Q: The target is the PACRG-like protein of Engystomops pustulosus, possibly just one domain of it, with this sequence: MSPSQGLKETRHPYTFVSQEGFKELLMVPSAADKALPILPKVAAALKGALVHADGGVFERGLNGLVQLSAVVGPALNTHLKNLLTSLSKRLMDRKYKDGVTSALQKLEQYGGKESLGIIKSKIPTYCSIYS

The starting binder is an antibody Fv: VH: QVQLQQSGPGLVKPSGTLSLTCAVSGASVSGGNHWSWVRQSPGRGLEWIGGILSGRYTFYSPSLKSRVTMSVDQPKNQFSLHLTSVTAADTAVYYCARTYDLRMYWGQGTLVTVSS VL: DIQLTQSPSSLSVSVGDRVTITCRASQAIFFLLAWYQQKPGKAPKLLLYAADRLQSGVPSRFSGSGSGTDFTLTISSLQPEDFATYYCQHVAILSFFGGGTKVEIK

The two are predicted to dock like this:
Amino acid sequence: MSPSQGLKETRHPYTFVSQEGFKELLMVPSAADKALPILPKVAAALKGALVHADGGVFERGLNGLVQLSAVVGPALNTHLKNLLTSLSKRLMDRKYKDGVTSALQKLEQYGGKESLGIIKSKIPTYCSIYS
Amino acid sequence: QVQLQQSGPGLVKPSGTLSLTCAVSGASVSGGNHWSWVRQSPGRGLEWIGGILSGRYTFYSPSLKSRVTMSVDQPKNQFSLHLTSVTAADTAVYYCARTYDLRMYWGQGTLVTVSS
Amino acid sequence: DIQLTQSPSSLSVSVGDRVTITCRASQAIFFLLAWYQQKPGKAPKLLLYAADRLQSGVPSRFSGSGSGTDFTLTISSLQPEDFATYYCQHVAILSFFGGGTKVEIK
């Protein structure tokens, strides 16, 4: 992807959650050292995708959330409560229930015990992958 | 450039504790790195044992979780592996490793034999 | 747990052949996959990361593709130094390895 093609994609509010755009963001050499500084921005963009009415945008946001969790693990936990409210709404929809449940299980797997507490606080019916 | 230097005994008695240390130069063990241990036994593939993210968060392989601990010694810039109650099945080459920017870099490897 | 299944477990090939090795994940791992080459007595050497990104110093005959659950390592024209065992790895907070693919001389 050329820089000019990247600029065209930034006009669409969800270009950052495209697989290639998100991949580039996570592979910046100092990303791990800067996880805290960039996390609020990344979390806000993910929240925007997760609240979107379009199912395709929501699913890309969900995938981005799981990928972020796999990379930063427990560092995501401070933002997790806000992101989870969007997931709980989609659990009542059969179209998204399995995908959201799978994502929650991965968030628990990567975020550890603290993440489980946060997930259960927002989604009381959630069953731990270790229960 | 980051370098990993392993140390520790190559022979451990059954039911004892396997202890290995990885000295890091060129980066801080408390930095934004994932420090891990991987082992490879004869005739088997690679097995991830566990890791420490940024010297703070520890994750262990579910199959080894009950017997493994890992720790960081920040003043010495080292991280360590302890595996308790070892048996012959724990005989393997043990590697320490650094994961940074989604890439894993490996130490030289240490053969640890569990034998009487 | 995420399981990585490599296919084939071994290959018997000649210099100059195109080699294709696959890695399938039991759950979506997106682009969080790396490929390694290992020769006897040596630590694994990184070839590719983030599924399709070539590590510095690795020859361009190595390439990777895939996302989600299905991944491929390709060697476009096998060289004598490429006879080795190849591993895939899910690179995350929790890490898992494939069972390996041994590439041997025919």
């Amino acid at each position: 992807m050329s820089p000019s093609q990247g600029l065209k994609e930034t006009r669409h509010p969800y270009t950052f959650v495209s697989q290639e755009g998100f991949k580039e963001l996570l592979m910046v050499p100092s990303a791990a050292d800067k996880a805290l500084p960039i996390l609020p921005k990344v979390a806000a963009a993910l929240k925007g995708a997760l609240v979107h009415a379009d199912g395709g945008v929501f699913e890309r946001g969900l995938n981005g959330l799981v990928q972020l969790s796999a990379v930063v693990g427990p560092a995501l936990n401070t933002h997790l409560k806000n992101l989870l409210t969007s997931l709980s709404k989609r659990l009542m929809d059969r179209k998204y229930k399995d995908g959201v449940t799978s994502a929650l299980q991965k968030l628990e797997q990567y975020g550890g015990k603290e993440s489980l507490g946060i997930i259960k606080s927002k989604i009381p019916t959630y069953c731990s992958i270790y229960s | 450039q980051v370098q990993l230097q392993q140390s520790g005994p190559g022979l451990v008695k059954p039911s004892g504790t396997l202890s290995l240390t990885c000295a890091v130069s060129g980066a801080s063990v408390s930095g934004g790195n994932h420090w891990s241990w991987v082992r490879q036994s004869p005739g088997r593939g690679l097995e991830w044992i566990g890791g420490i993210l940024s010297g703070r968060y520890t994750f262990y392989s579910p199959s080894l979780k009950s017997r493994v601990t890992m720790s960081v010694d920040q003043p010495k810039n080292q991280f360590s592996l302890h595996l308790t109650s070892v048996t012959a099945a724990d005989t393997a080459v043990y590697y320490c490793a650094r994961t940074y920017d989604l890439r894993m870099y490996w130490g030289q490897g240490t053969l640890v034999t569990v034998s009487s | 747990d995420i399981q990585l299944t490599q296919s084939p477990s071994s290959l018997s090939v000649s210099v100059g052949d195109r080699v294709t090795i696959t890695c399938r994940a039991s759950q979506a791992i997106f682009f969080l996959l790396a490929w390694y080459q290992q020769k006897p007595g040596k630590a694994p050497k990184l070839l590719l990361y983030a599924a399709d990104r070539l590590q510095s110093g690795v020859p361009s005959r190595f390439s990777g593709s895939g996302s989600g659950t299905d991944f491929t390592l390709t060697i476009s024209s096998l060289q004598p130094e490429d006879f080795a065992t190849y591993y895939c790895q899910h690179v995350a907070i929790l890490s898992f390895f494939g069972g390996g693919t041994k590439v041997e001389i025919k």

Where does it sit?

A: The site combines helical stretches of the target, chiefly E20 to M27, N63 to A75 and K106 to Y110, with a loop from V28 to S30. Numbering runs sequentially along each chain, and binder residues are marked VH or VL. All structures and outcomes here are computed, with none tested by experiment. Each candidate is compared with the reference, the best design so far.

Q: The first candidate combines VH Y57→F and VL L32→N. Y57 rests against target P74, while L32 grazes target Q67, A70 and V71. How is the predicted favourability of binding affected?

A: It goes down, and the starting design remains the reference. No reliable pose emerges, so the new contacts are unknown. Losing the tyrosine hydroxyl could matter, as could placing a polar amide beside nonpolar target residues, but the two effects cannot be separated.

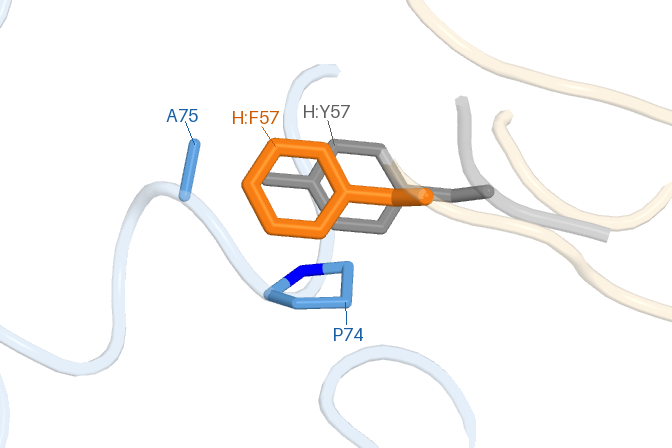
VH Y57→F is shown by target P74 and A75, with the old side chain gray, the new one orange and the target blue. Dashes in these pictures mark polar contacts in a single prediction; the text follows the consensus of the predictions, so the two can differ.

Q: VL Q27 only brushes target K106. Does Q27→H sacrifice binding strength?

A: Yes, predicted strength is sacrificed, so the glutamine stays. Histidine brushes K106 just as lightly, while VH D101 loses its contact with target M27. The local contacts do not explain the decline.

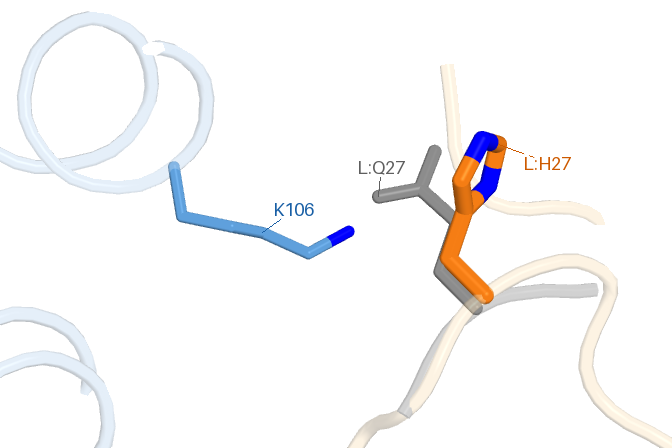
VL Q27→H is shown with target K106.

Q: VL I93, in CDR-L3, forms a backbone-to-backbone hydrogen bond with target A70 and lies against target G73. What's the likely effect of I93→V?

A: Likely a gain in binding, and this candidate becomes the reference. Valine keeps the hydrogen bond and the G73 contact, and adds packing against target A70 and Y110. It is branched like isoleucine but one carbon smaller, which may let the loop settle more snugly.

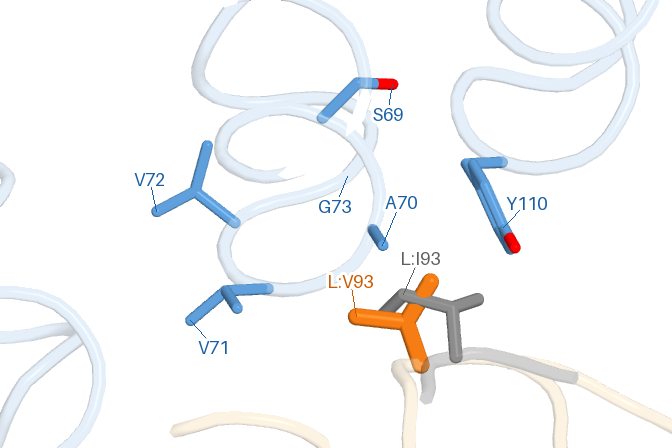
VL I93→V is shown with target S69 to G73 and Y110.

Q: Next come VH G31→A and VH Y100→K together. G31 grazes target D33, and Y100 leans on target P29. How is the computed favourability of binding affected?

A: It is essentially unaffected, and neither replacement is kept. Alanine finds no lasting contact, lysine lies against target S30 instead of P29, and VH L53 loses its contact with target V72. The ring on P29 seems dispensable, at least in this pairing.

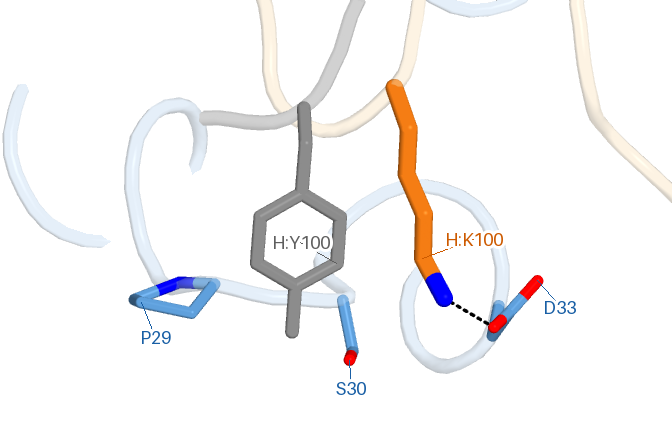
VH Y100→K is shown with target P29, S30 and D33.

Q: Does VH G31→Y, replacing that glycine at the edge of target D33, sacrifice binding strength?

A: No, predicted strength is preserved, though the reference stands. Despite its size, tyrosine also just skims D33, so the ring probably has little target surface within reach.

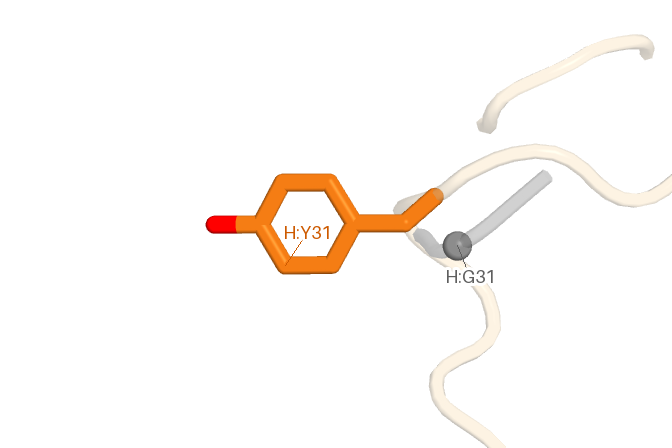
VH G31→Y is shown with the old binder laid onto the new pose and no target residue close enough to draw.

Q: VH R56, in CDR-H2, makes only slight contact with target L36. What's the likely effect of R56→I?

A: Likely no real change in binding, so arginine stays. Isoleucine might suit a neighbouring leucine, but it makes no persistent target contact. Neither the charge nor the light touch of arginine appears to contribute much.

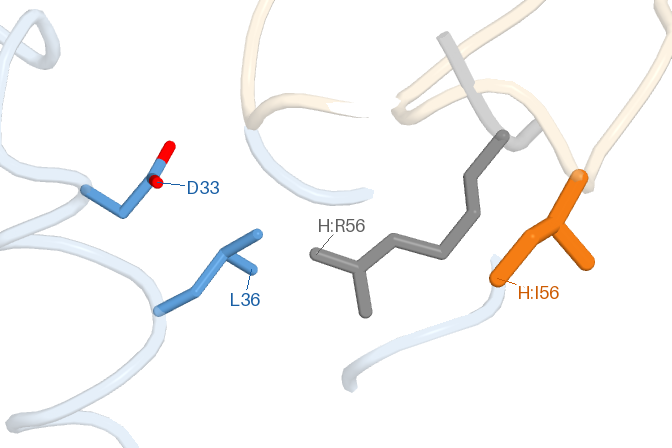
VH R56→I is shown with target D33 and L36.

Q: Back at the glycine grazing target D33, how is the predicted favourability of binding affected by VH G31→S?

A: It is about the same, and the reference is unchanged. Serine could donate a hydrogen bond to aspartate, yet it only brushes D33. With alanine, tyrosine and serine all tolerated, this position looks peripheral.

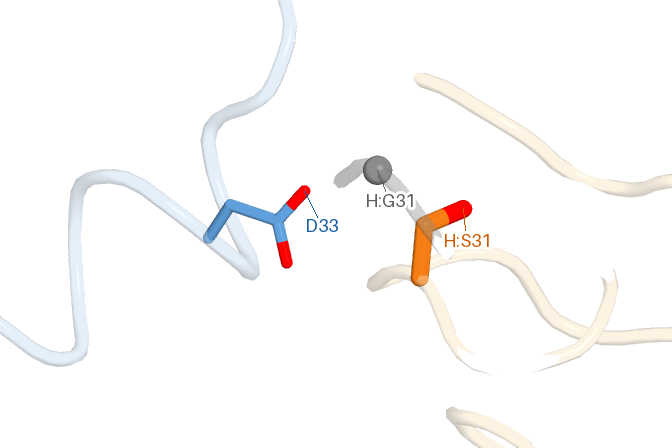
VH G31→S is shown with target D33.

Q: VH L102 sits against target M27, and VL F31 spans target K23, L26 and Q67. Does combining VH L102→F with VL F31→I sacrifice binding strength?

A: Yes, a great deal of predicted strength is lost, and both are discarded. The new VH phenylalanine meets target V71, while the VL isoleucine has no stable contact. VL Y49 also loses target M27, and target K23 loses its hydrogen bond to the VL A50 backbone and its salt bridge to VL D52. Removing one ring or crowding in another may dislodge this whole side of the interface.

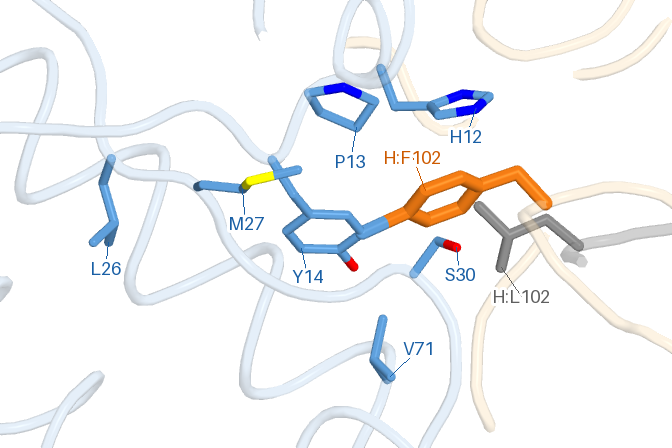
VH L102→F is shown with target H12 to Y14, L26, M27, S30 and V71.

Q: VH F59 rests on target P74. VL R53 forms salt bridges with target E20 and E24 and touches target M27, though it lies near the like charge of target K23. What's the likely effect of VH F59→Q with VL R53→Y?

A: Likely a loss in binding, so neither is adopted. Glutamine hydrogen-bonds to the backbone of target Y110, and VL V93 gains contact with target V72. Tyrosine lies along K23 but gives up the salt bridges. Their loss is a plausible cause, although the pair leaves that uncertain.

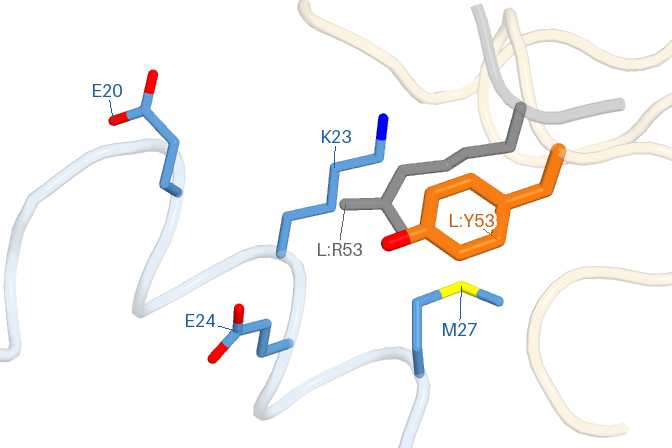
VL R53→Y is shown with target E20, K23, E24 and M27.

Q: VH D101, in CDR-H3, lies against target P29. How is the modelled favourability of binding affected by D101→E?

A: It is practically unaffected, and aspartate stays. Glutamate keeps the P29 contact and reaches the backbone of target S30 with a hydrogen bond. That bond may only repay the cost of fixing a longer charged side chain in place.

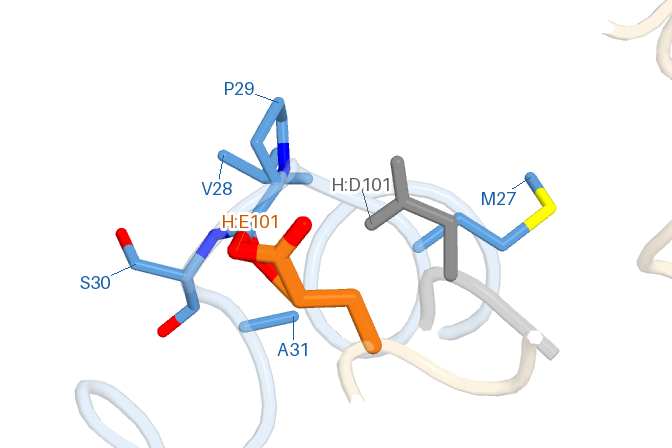
VH D101→E is shown with target M27 to A31.

Q: With VH F59 on target P74 and VH D101 on target P29, does combining F59→N and D101→S sacrifice binding strength?

A: No, predicted strength improves, and both enter the new reference. Asparagine hydrogen-bonds to the backbone of target Y110. Serine bonds to the backbones of target M27 and V28 while fitting against M27 and P29, and VL V93 gains target V72. Small neutral polar groups may pair with exposed backbone without the cost of burying a charge. Neither replacement can take the credit alone, and glutamine made a similar Y110 bond in a candidate that fared worse.

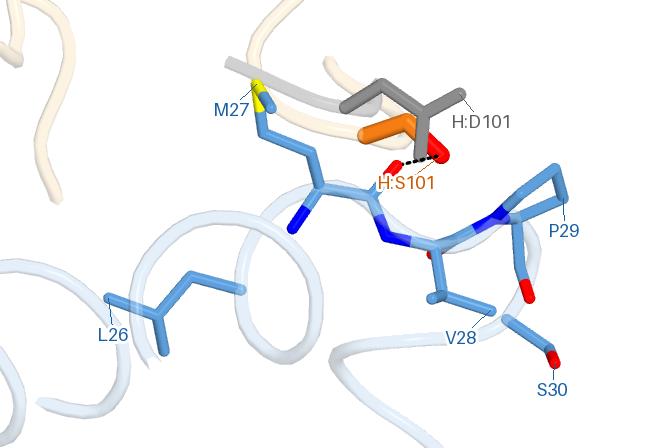
VH D101→S is shown with target L26 to S30.

Q: VL Y49, a framework residue, touches target M27, and VL A92 nestles against target A70 and Y110. What's the likely effect of Y49→I with A92→M?

A: Likely a loss in binding, so the reference holds. Isoleucine still touches M27, methionine meets target V71 instead of A70 and Y110, and VL V93 picks up A70. Methionine may be too long for the alanine's space, though losing the tyrosine ring could also count.

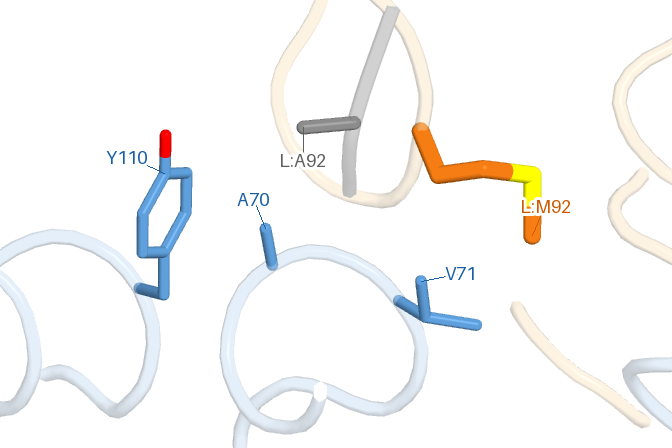
VL A92→M is shown with target A70, V71 and Y110.

Q: VH Y57 now covers target L36, P74 and A75, while VL A92 meets target A70 and Y110. How is the predicted favourability of binding affected by VH Y57→N with VL A92→V?

A: It drops steeply, and neither is kept. The pose is too uncertain to assign contacts. Asparagine may be too small and polar for that hydrophobic patch, and valine may crowd its neighbours.

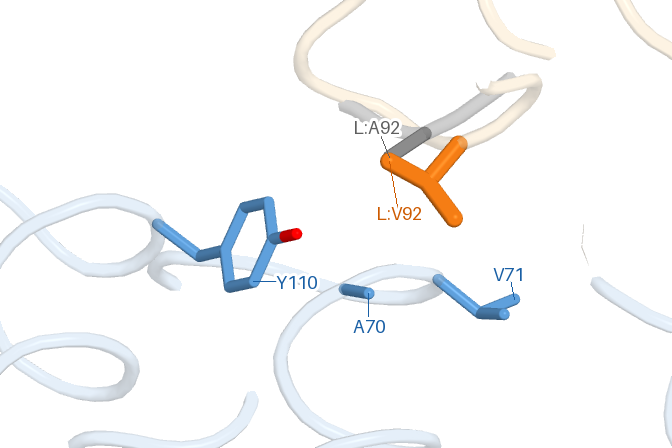
VL A92→V is shown with target A70, V71 and Y110, with the variant laid onto the earlier design's pose.

Q: VH N59 bonds to the backbone of target Y110, and VL A92 fits against target A70 and Y110. Does VH N59→L with VL A92→I sacrifice binding strength?

A: Yes, predicted strength falls sharply, and both are dropped. Leucine cannot make the side-chain hydrogen bond and only skims target P74, Y110 and G112. Isoleucine retains the alanine's partners, but VL V93 loses target V72. The missing bond, the extra bulk or both may be responsible.

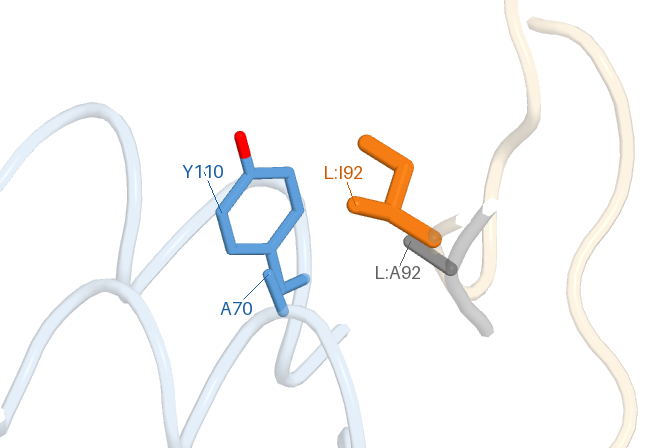
VL A92→I is shown with target A70 and Y110.

Q: Which design is best overall?

A: The one carrying VL I93→V, VH F59→N and VH D101→S. It has a confidently modelled interface and is predicted to bind far better than the start: VH: QVQLQQSGPGLVKPSGTLSLTCAVSGASVSGGNHWSWVRQSPGRGLEWIGGILSGRYTNYSPSLKSRVTMSVDQPKNQFSLHLTSVTAADTAVYYCARTYSLRMYWGQGTLVTVSS VL: DIQLTQSPSSLSVSVGDRVTITCRASQAIFFLLAWYQQKPGKAPKLLLYAADRLQSGVPSRFSGSGSGTDFTLTISSLQPEDFATYYCQHVAVLSFFGGGTKVEIK

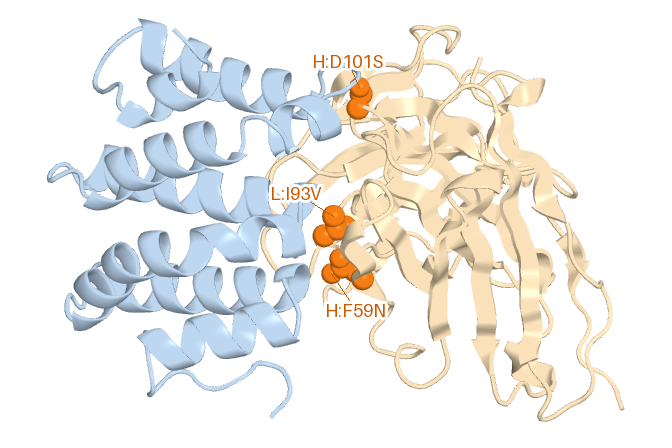
The final complex is shown with the target pale blue, the binder pale orange and the side chains that differ from the start as orange spheres.

Q: What does this target want from a binder?

A: The predictions favour compact side chains near target A70 and Y110: valine at VL 93 and probably alanine at VL 92. They also favour small neutral hydrogen-bonding residues, as a pair, with VH N59 at the Y110 backbone and VH S101 at the M27 and V28 backbone.

Around these, the preferred design keeps aromatic rings at VH Y57, over target L36, P74 and A75, and at VL F31, across target K23, L26 and Q67. VH L102 and VL Y49 cover target M27, while VL D52 and R53 complement the charges of target K23, E20 and E24. VH 31 and 56 appear to offer little.

Histidine at VL 27 is disfavoured. So, apparently, are enlarging VL A92 or VH L102, removing those rings, and giving up the salt bridges or the VH N59 bond, although these warnings all rest on paired replacements.